Designing a minibinder against a GST C-terminal domain-containing protein from Paraneoptera

Target: MFSHVIAPYLVTVYGKHMQSLYPSEPREKAIVDQRLYFDVGTLYARIRAIAFPVLFLGETTVSEDKKKSLEEALDWVDLFLKDGSWVAGSNLTIADTAFYASITGLVATGYDIKKHSPIVSWLERCKKEMKGVEENEEGAKLFGNAVSSKLKPGEL

Starting binder: MKKKLIKKLKKYGGKAGFLAYLVEEFVDDDEDVDVFKSIMGDEFFDKFLNVDDDEFKLFFFFLF

Predicted structure:
């Protein structure tokens, strides 16, 4: 949530030599903005809907409705990636950092995403080409281990 | 303030980790990062900087 506003601000104010991370062209900016809203309101929201009750409310299982809702979000991410190499089009943007943090956190819980071939390929591309992935990695692992340790075995 | 902020962002990782990268890469040492305080609010930002509880780490992980 905070990152979805702070990252655009940091690029706009300080990162003009890296403008492609948050483009100023209105159509391109609107697509990046839409992807940031999708992460807040759909992708990351559905990951949190699974994880928060497990981490803080004592739940040890995940309902099939929550799993289905998450799969729908991942299907939409697959669709975003069909139109380009990155989640918001042909260029790496701050939308990719947001999605990468969300999805690597999910994968770290043990959730199996291998049927989402576009996401799997995109994750490999991010790890190879996107800066800042190391700063994400420890948090994603801590999150995933915390969730998986409180779930019944095989639940995700 | 910048160094402490970067250290804390890296400690939580995830989306905050990417913010740590952006601050470290784009913001000069003599520049202000008060946008964090403006967006998060004074009280919440102070808690974020000063709390060192594992449960709060995961809570902050979700908020970014």
């Amino acid at each position: 949530m905070f990152s979805h506003v702070i990252a655009p601000y940091l690029v706009t104010v300080y990162g003009k030599h890296m403008q492609s991370l948050y483009p100023s062209e209105p159509r391109e900016k609107a697509i990046v903005d839409q992807r940031l809203y999708f992460d807040v309101g759909t992708l990351y929201a559905r990951i949190r809907a699974i994880a928060f009750p497990v981490l803080f409310l004592g739940e040890t299982t995940v309902s099939e409705d929550k799993k289905k809702s998450l799969e729908e979000a991942l299907d939409w991410v697959d669709l975003f990636l069909k139109d380009g190499s990155w989640v918001a089009g042909s260029n790496l943007t701050i939308a990719d950092t947001a999605f990468y943090a969300s999805i690597t956190g999910l994968v770290a819980t043990g959730y199996d995403i291998k049927k989402h071939s576009p996401i799997v390929s995109w994750l490999e591309r991010c790890k190879k080409e996107m800066k800042g992935v190391e700063e994400n990695e420890e948090g994603a692992k801590l999150f995933g281990n915390a969730v998986s340790s409180k779930l019944k075995p095989g639940e995700l | 303030m910048k160094k402490k902020l970067i250290k804390k962002l890296k400690k939580y990782g995830g989306k905050a980790g990417f913010l740590a990268y952006l601050v470290e890469e784009f913001v000069d040492d003599d520049e202000d990062v008060d946008v964090f305080k403006s967006i998060m609010g004074d009280e919440f930002f102070d808690k974020f900087l000063n709390v060192d509880d594992d449960e709060f780490k995961l809570f902050f992980f979700f908020l970014f």

Every structure and outcome here is a computer prediction, with nothing measured in a lab.

Q: Binder Lys10 and Met40 touch target Glu135 and Phe2, while binder Tyr12 and Glu55 only graze the target. What does Lys10Tyr + Tyr12Ala + Met40Ile + Glu55Trp do to affinity?

A: It is predicted to lower it, so the starting binder remains the current lead. Trp55 gains contact with target Phe56, but binder Phe44 leaves target Phe2. Removing a positive charge beside target Glu135 may also cost something.

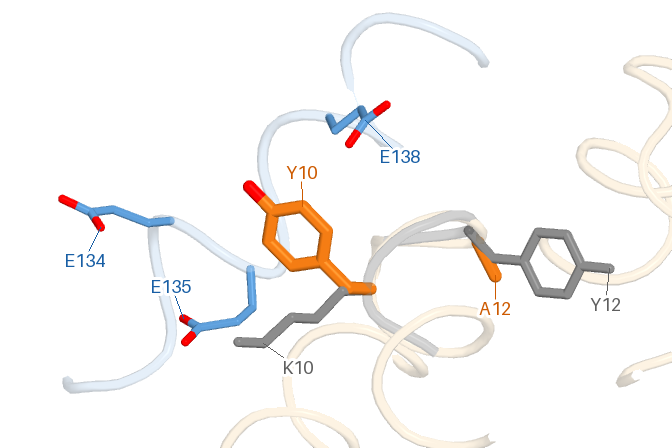
Lys10Tyr + Tyr12Ala near target Glu134, Glu135 and Glu138, with old side chains gray, new ones orange and target residues blue. In every panel, a dashed line is a polar contact in that particular model; some don't hold up in repeat predictions, and the text doesn't count them.

Q: Binder Val35 rests on target Tyr9, binder Phe44 meets target Phe2, and binder Phe60 has no steady partner. Is Val35Ile + Phe44Leu + Phe60Met likely to hurt the interaction?

A: No, it is expected to help, and this becomes the current lead. Ile35 and Leu44 keep those partners, Met60 brushes target Phe2, and binder Phe61 settles against target Tyr44. A better hydrophobic fit is plausible, though no single edit can be credited.

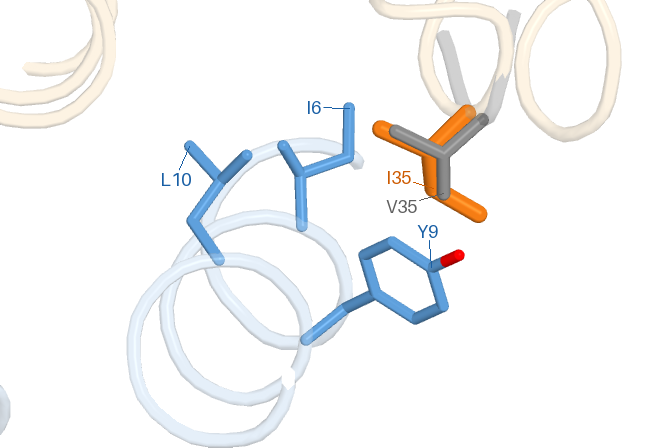
Val35Ile beside target Ile6, Tyr9 and Leu10.

Q: In the binder's second helix, Phe18 nestles among target residues including Thr97, Tyr100 and Met130. Leu19 covers target Ser3, Ile6 and Ala7, and Leu22 meets target Ala7 and Leu10. How does Phe18Leu + Leu19Ile + Leu22Ile affect affinity?

A: Predicted affinity falls sharply. Leu18 loses target Tyr100, Met130 and Val133, Ile19 loses Ile6, and Ile22 loses Ala7. Leucine probably underfills the ring's pocket, and isoleucine, branching nearer the backbone, may fit less well.

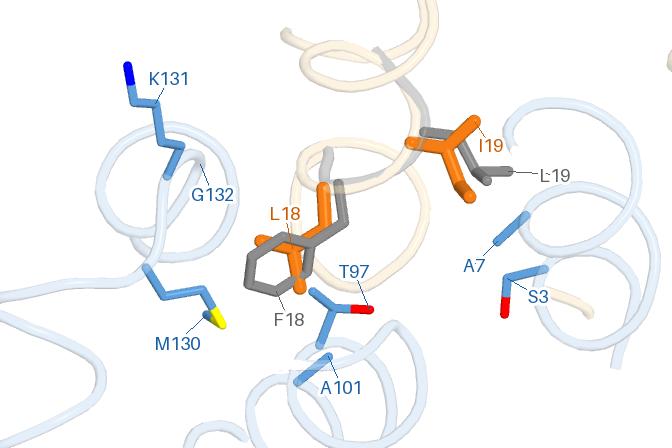
Phe18Leu + Leu19Ile among target Ser3, Ala7, Thr97, Ala101 and Met130.

Q: Binder Gly14 makes a backbone hydrogen bond with target Asn136, and Lys15 bonds to target Asp39, Ala98 and Ser102. Binder Glu31 skims target Tyr14, and Phe64 lies against target Phe2. Where does Gly14Thr + Lys15Asn + Glu31Phe + Phe64Val rank against the current lead?

A: Far below it in predicted binding. Phe31 gains contact with target Leu10 and Tyr14, but Thr14 loses the backbone bond and Val64 leaves Phe2. Asn15 bonds to target Ser3 and Thr97 instead. Short and neutral, it cannot replace lysine's salt bridge to Asp39, a likely cost.

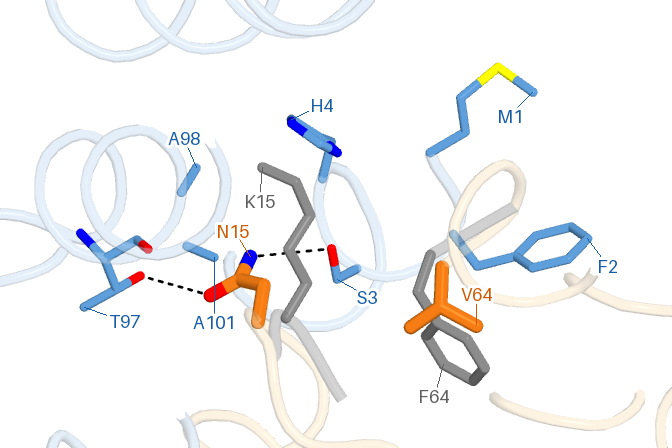
Lys15Asn + Phe64Val near target Phe2, Ser3, Thr97 and Ala98.

Q: Binder Tyr21 lies against target Lys131 and Gly132, while binder Ser38 and Val51 make no lasting contact. Is Tyr21His + Ser38Glu + Val51Asp worth synthesizing for tighter binding?

A: Probably not; predicted binding is about unchanged, and the current lead stays. His21 adds a hydrogen bond to target Glu135, and binder Glu25 pairs with target Lys131. Binder Gly14 and Lys15 lose bonds to the target's backbone, perhaps cancelling those gains.

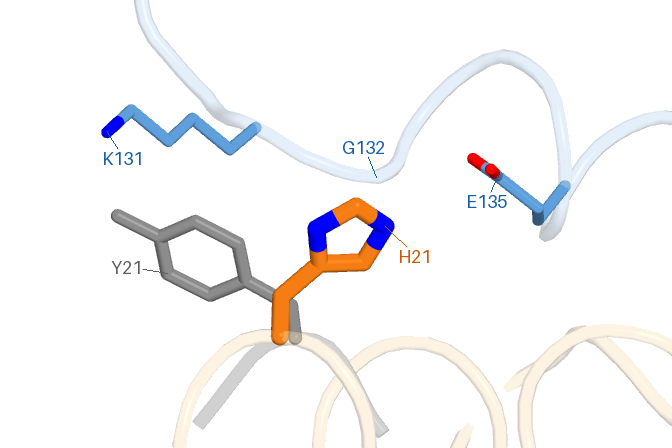
Tyr21His beside target Lys131, Gly132 and Glu135.

Q: Binder Phe61 touches target Tyr44, Gly139 and Phe143, Tyr21 still meets target Lys131 and Gly132, and binder Asp29 and Ser38 have no steady partners. What does Tyr21His + Asp29Lys + Ser38Glu + Phe61Ser do to affinity?

A: It is predicted to raise it, making this the current lead. The bonds to target Glu135 and Lys131 reappear. Ser61 gives up the ring's contacts but keeps its backbone hydrogen bond to target Tyr44. Comparison with the previous design points toward Phe61Ser or Asp29Lys, although Val51Asp is also absent, and the contacts do not settle it.

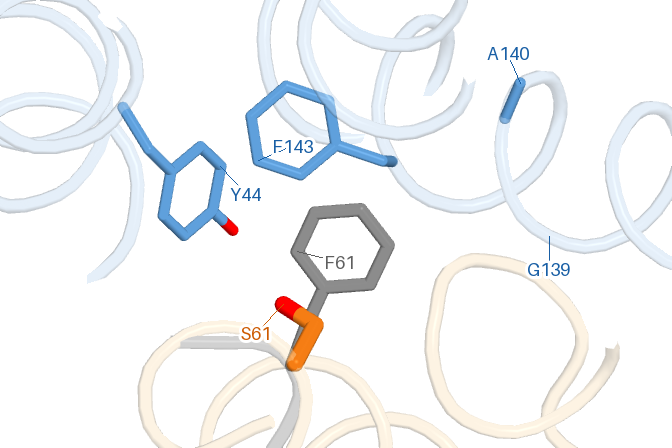
Phe61Ser near target Tyr44, Gly139 and Phe143.

Q: Binder Leu63 and Phe64 hold the target's first three residues, largely through backbone bonds. Ser61 bonds to target Tyr44, and binder Asp42 lacks a partner. Would Asp42Ser + Ser61Phe + Leu63Phe + Phe64Leu hurt the interaction?

A: Yes, the prediction is weaker binding. The backbone bonds survive and Phe61 regains target Gly139 and Phe143, but binder Asp54 and Leu58 lose target Leu142 and Phe143, respectively. The added bulk may displace the binder's last helix.

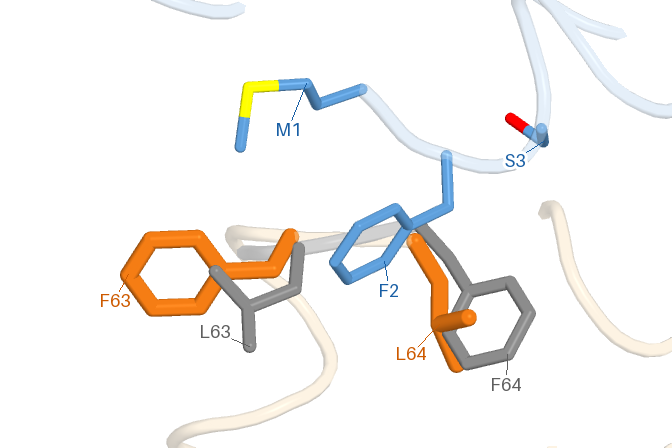
Phe64Leu + Leu63Phe beside target Met1, Phe2 and Ser3.

Q: Binder Phe18 fills its pocket, Asp32 hydrogen-bonds to target Tyr14, Leu58 touches target Leu142, Phe143 and Ala146, and Met60 grazes target Phe2. What is the effect of Phe18Tyr + Asp32Asn + Leu58Phe + Met60Ile?

A: A large drop in computed affinity. Tyr18 retains only target Thr97, suggesting the pocket has no room for a polar hydroxyl. Asn32 also loses its hydrogen bond, and Phe58 loses target Phe143.

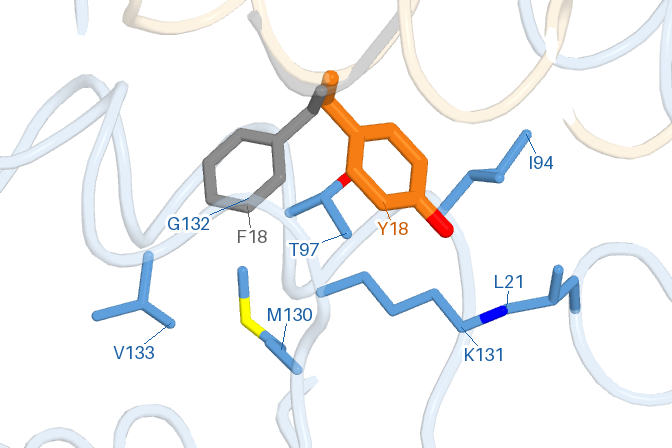
Phe18Tyr near target Leu21, Ile94, Thr97 and Met130.

Q: Binder Glu55 brushes target Phe56, Ser61 bonds to target Tyr44, and Leu63 meets target Met1 and Phe2. How does Glu55Asp + Ser61Phe + Leu63Phe rank against the current lead?

A: Below it, by prediction. Phe61 reaches target Gly139, Leu142 and Phe143, while binder Asp54 and Leu58 again lose contacts there. The repeat suggests crowding, but Ser61Phe and Leu63Phe come together both times, so either could be responsible.

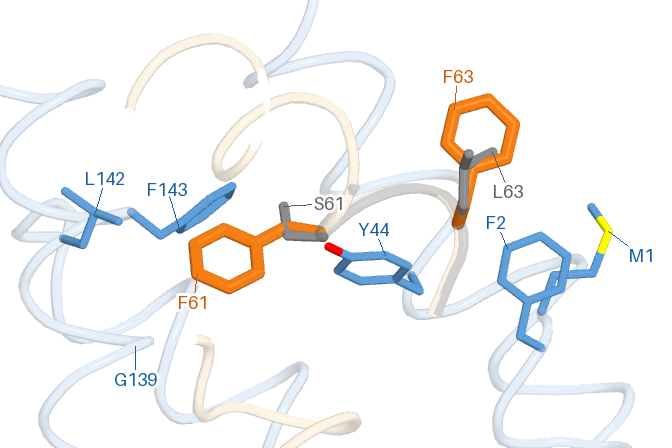
Ser61Phe + Leu63Phe near target Phe2, Tyr44, Leu142 and Phe143.

Q: Binder Gly14 sits near target Ala101 and Asn136, Val23 skims target Leu10, Glu25 pairs with target Lys131, and Leu58 covers target Leu142, Phe143 and Ala146. Is Gly14Ala + Val23Arg + Glu25Lys + Leu58Val worth making?

A: No, it is expected to bind far worse. No reliable bound arrangement emerges, so explanations are tentative. Lys25 could repel target Lys131, and Arg23 would bring charge toward a hydrophobic surface.

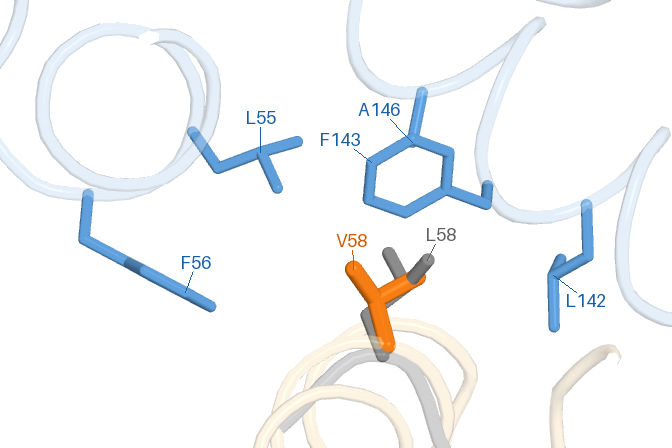
Leu58Val near target Leu142, Phe143 and Ala146.

Q: Binder Phe18 occupies the pocket by target Tyr100. In the binder's third helix, Ile35 meets target Tyr9, Phe36 target Ile6 and Leu10, and Met40 target Phe2. What does Phe18Met + Ile35Thr + Phe36Val + Met40Phe do to affinity?

A: It lowers predicted affinity greatly. Thr35 gains a hydrogen bond to target Tyr9 and Phe40 reaches Ile6, but Met18 loses target Ala101 and Lys131, and Val36 loses Leu10. The two lost rings probably fill space their replacements cannot.

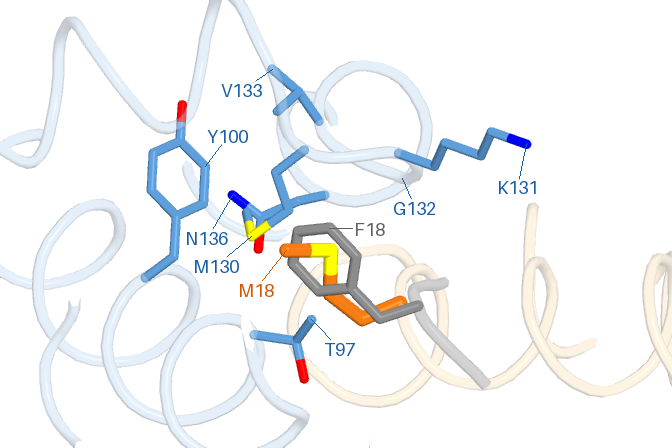
Phe18Met among target Thr97, Tyr100, Met130 and Asn136.

Q: Binder Leu19 covers target Ser3, Ile6 and Ala7, Val27 touches target Tyr14, and Phe59 grazes target Phe56. Might Leu19Thr + Val27Pro + Phe59Ile hurt the interaction?

A: Yes, severely, according to the prediction. Pro27 and Ile59 keep similar contacts, but Thr19 scarcely reaches the target, and binder Phe36 loses target Leu10. Threonine seems too short and polar for this mostly hydrophobic patch.

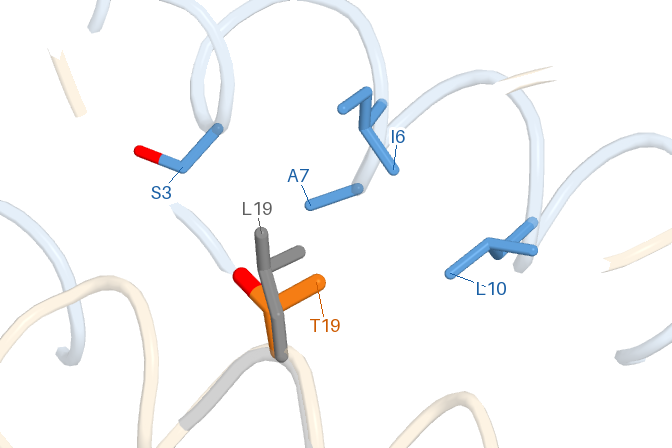
Leu19Thr beside target Ser3, Ile6, Ala7 and Leu10.

Q: Binder Phe36 rests on target Ile6 and Leu10, Met40 and Phe64 on target Phe2, and Leu58 against target Leu142, Phe143 and Ala146. How does Phe36Leu + Met40Tyr + Leu58Ile + Phe64His affect affinity?

A: Computed affinity decreases steeply, and the complex is too uncertain to read contacts from. Reshaping several hydrophobic contacts while adding polar groups around target Phe2 may be too disruptive.

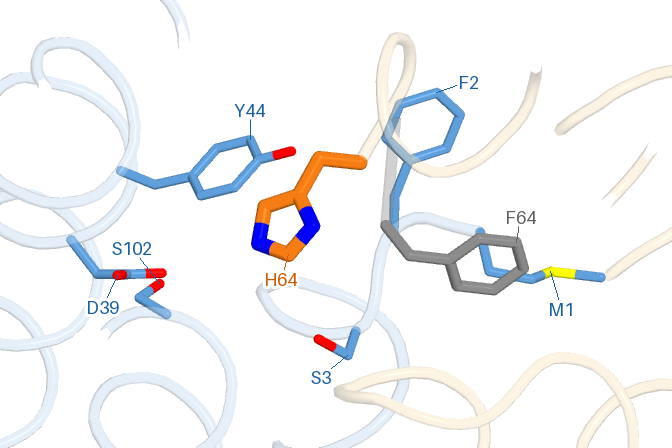
Phe64His near target Met1, Phe2, Ser3 and Asp39.

Q: Binder Lys15 touches target His4 and bonds to target Asp39 and Ser102. Binder Ile39 meets target Phe2, Val5 and Ile6, Glu55 skims target Phe56, and Leu63 holds target Met1 and Phe2. Where does Lys15Arg + Ile39Phe + Glu55Asp + Leu63Phe rank?

A: Far below the current lead in modelled binding. Arg15 keeps both bonds but leaves target His4, Phe39 loses target Phe2, and binder Phe18 loses target Ala101. Preserving charge may not suffice when larger side chains shift their neighbours.

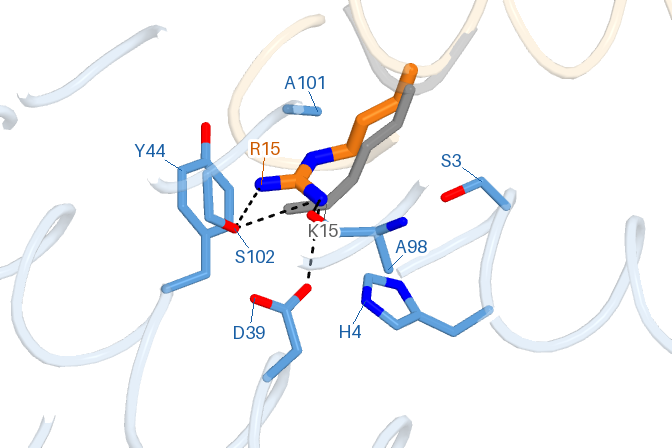
Lys15Arg among target His4, Asp39, Tyr44 and Ser102.

Q: Binder Val27 and Asp32 contact target Tyr14, and binder Phe62 sits among target Tyr44, Arg48, Ala51, Phe52, Leu55, Phe56 and Phe143. Is Val27Lys + Asp32Val + Phe62Leu worth synthesizing?

A: No, predicted binding is much weaker. Leu62 keeps only target Arg48 and Phe52, Lys27 leaves Tyr14, and Val32 cannot make aspartate's hydrogen bond. The aromatic-rich pocket probably needs a full ring.

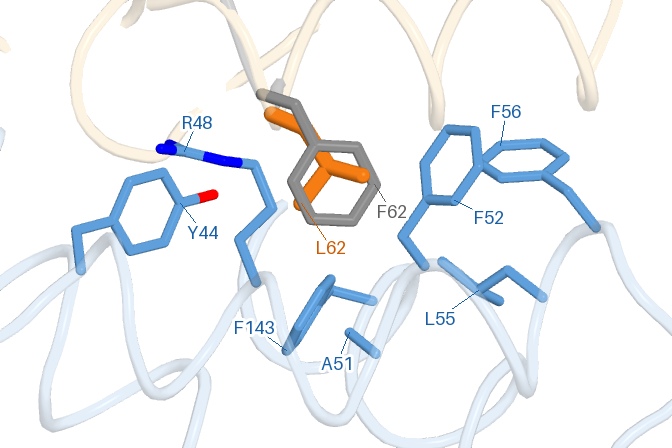
Phe62Leu among target Tyr44, Arg48, Phe52, Phe56 and Phe143.

Q: Binder Leu19 lies over target Ser3, Ile6 and Ala7, Asp32 bonds to target Tyr14, and Met40 touches target Phe2. What does Leu19Trp + Asp32Val + Met40Trp do to affinity?

A: Predicted affinity drops a long way. Both tryptophans reach target Phe2 and Ile6, but Val32 leaves Tyr14, and binder Lys15, Phe18 and Phe36 each lose a contact. The big rings may wedge the surfaces apart.

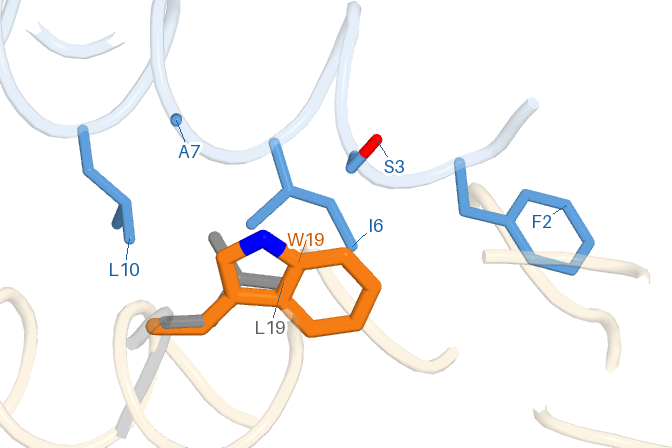
Leu19Trp beside target Phe2, Ser3, Ile6 and Ala7.

The best design overall carries Tyr21His + Asp29Lys + Val35Ile + Ser38Glu + Phe44Leu + Phe60Met + Phe61Ser. Its modelled interface is confident, and it is predicted to bind far better than the start.

Final binder: MKKKLIKKLKKYGGKAGFLAHLVEEFVDKDEDVDIFKEIMGDELFDKFLNVDDDEFKLFMSFLF

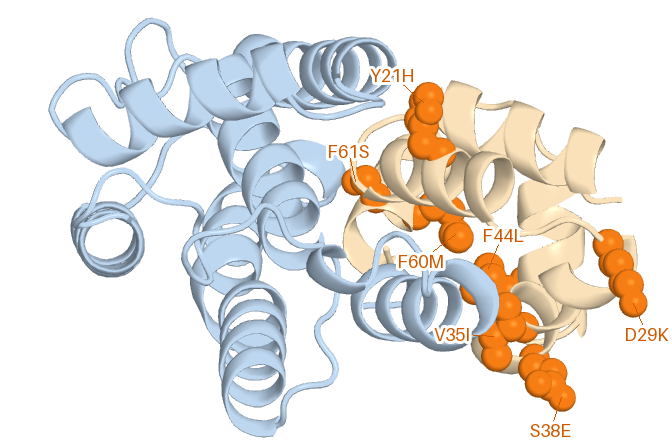
The final complex, with the target pale blue, the binder pale orange and side chains that differ from the start as orange spheres.

What does this target want? Since edits come in groups, each preference is an inference. The predictions favor phenylalanine at binder positions 18 and 62, filling the pockets by target Tyr100 and Phe52, and lysine at 15, reaching target Asp39. They favor a hydrophobic face of binder Leu19, Phe26, Ile35, Phe36, Ile39 and Met40 along the target's first helix, with binder Asp32 bonding to target Tyr14. In the binder's last stretch, they favor Leu58 against target Phe143, a small residue at 61, and Leu63 and Phe64 holding the target's N-terminus.

The predictions disfavor shrinking the pocket-filling rings, adding a hydroxyl at binder position 18, departing from leucine's size and shape at 19, putting positive charge opposite target Lys131, and crowding target Phe2 with extra rings.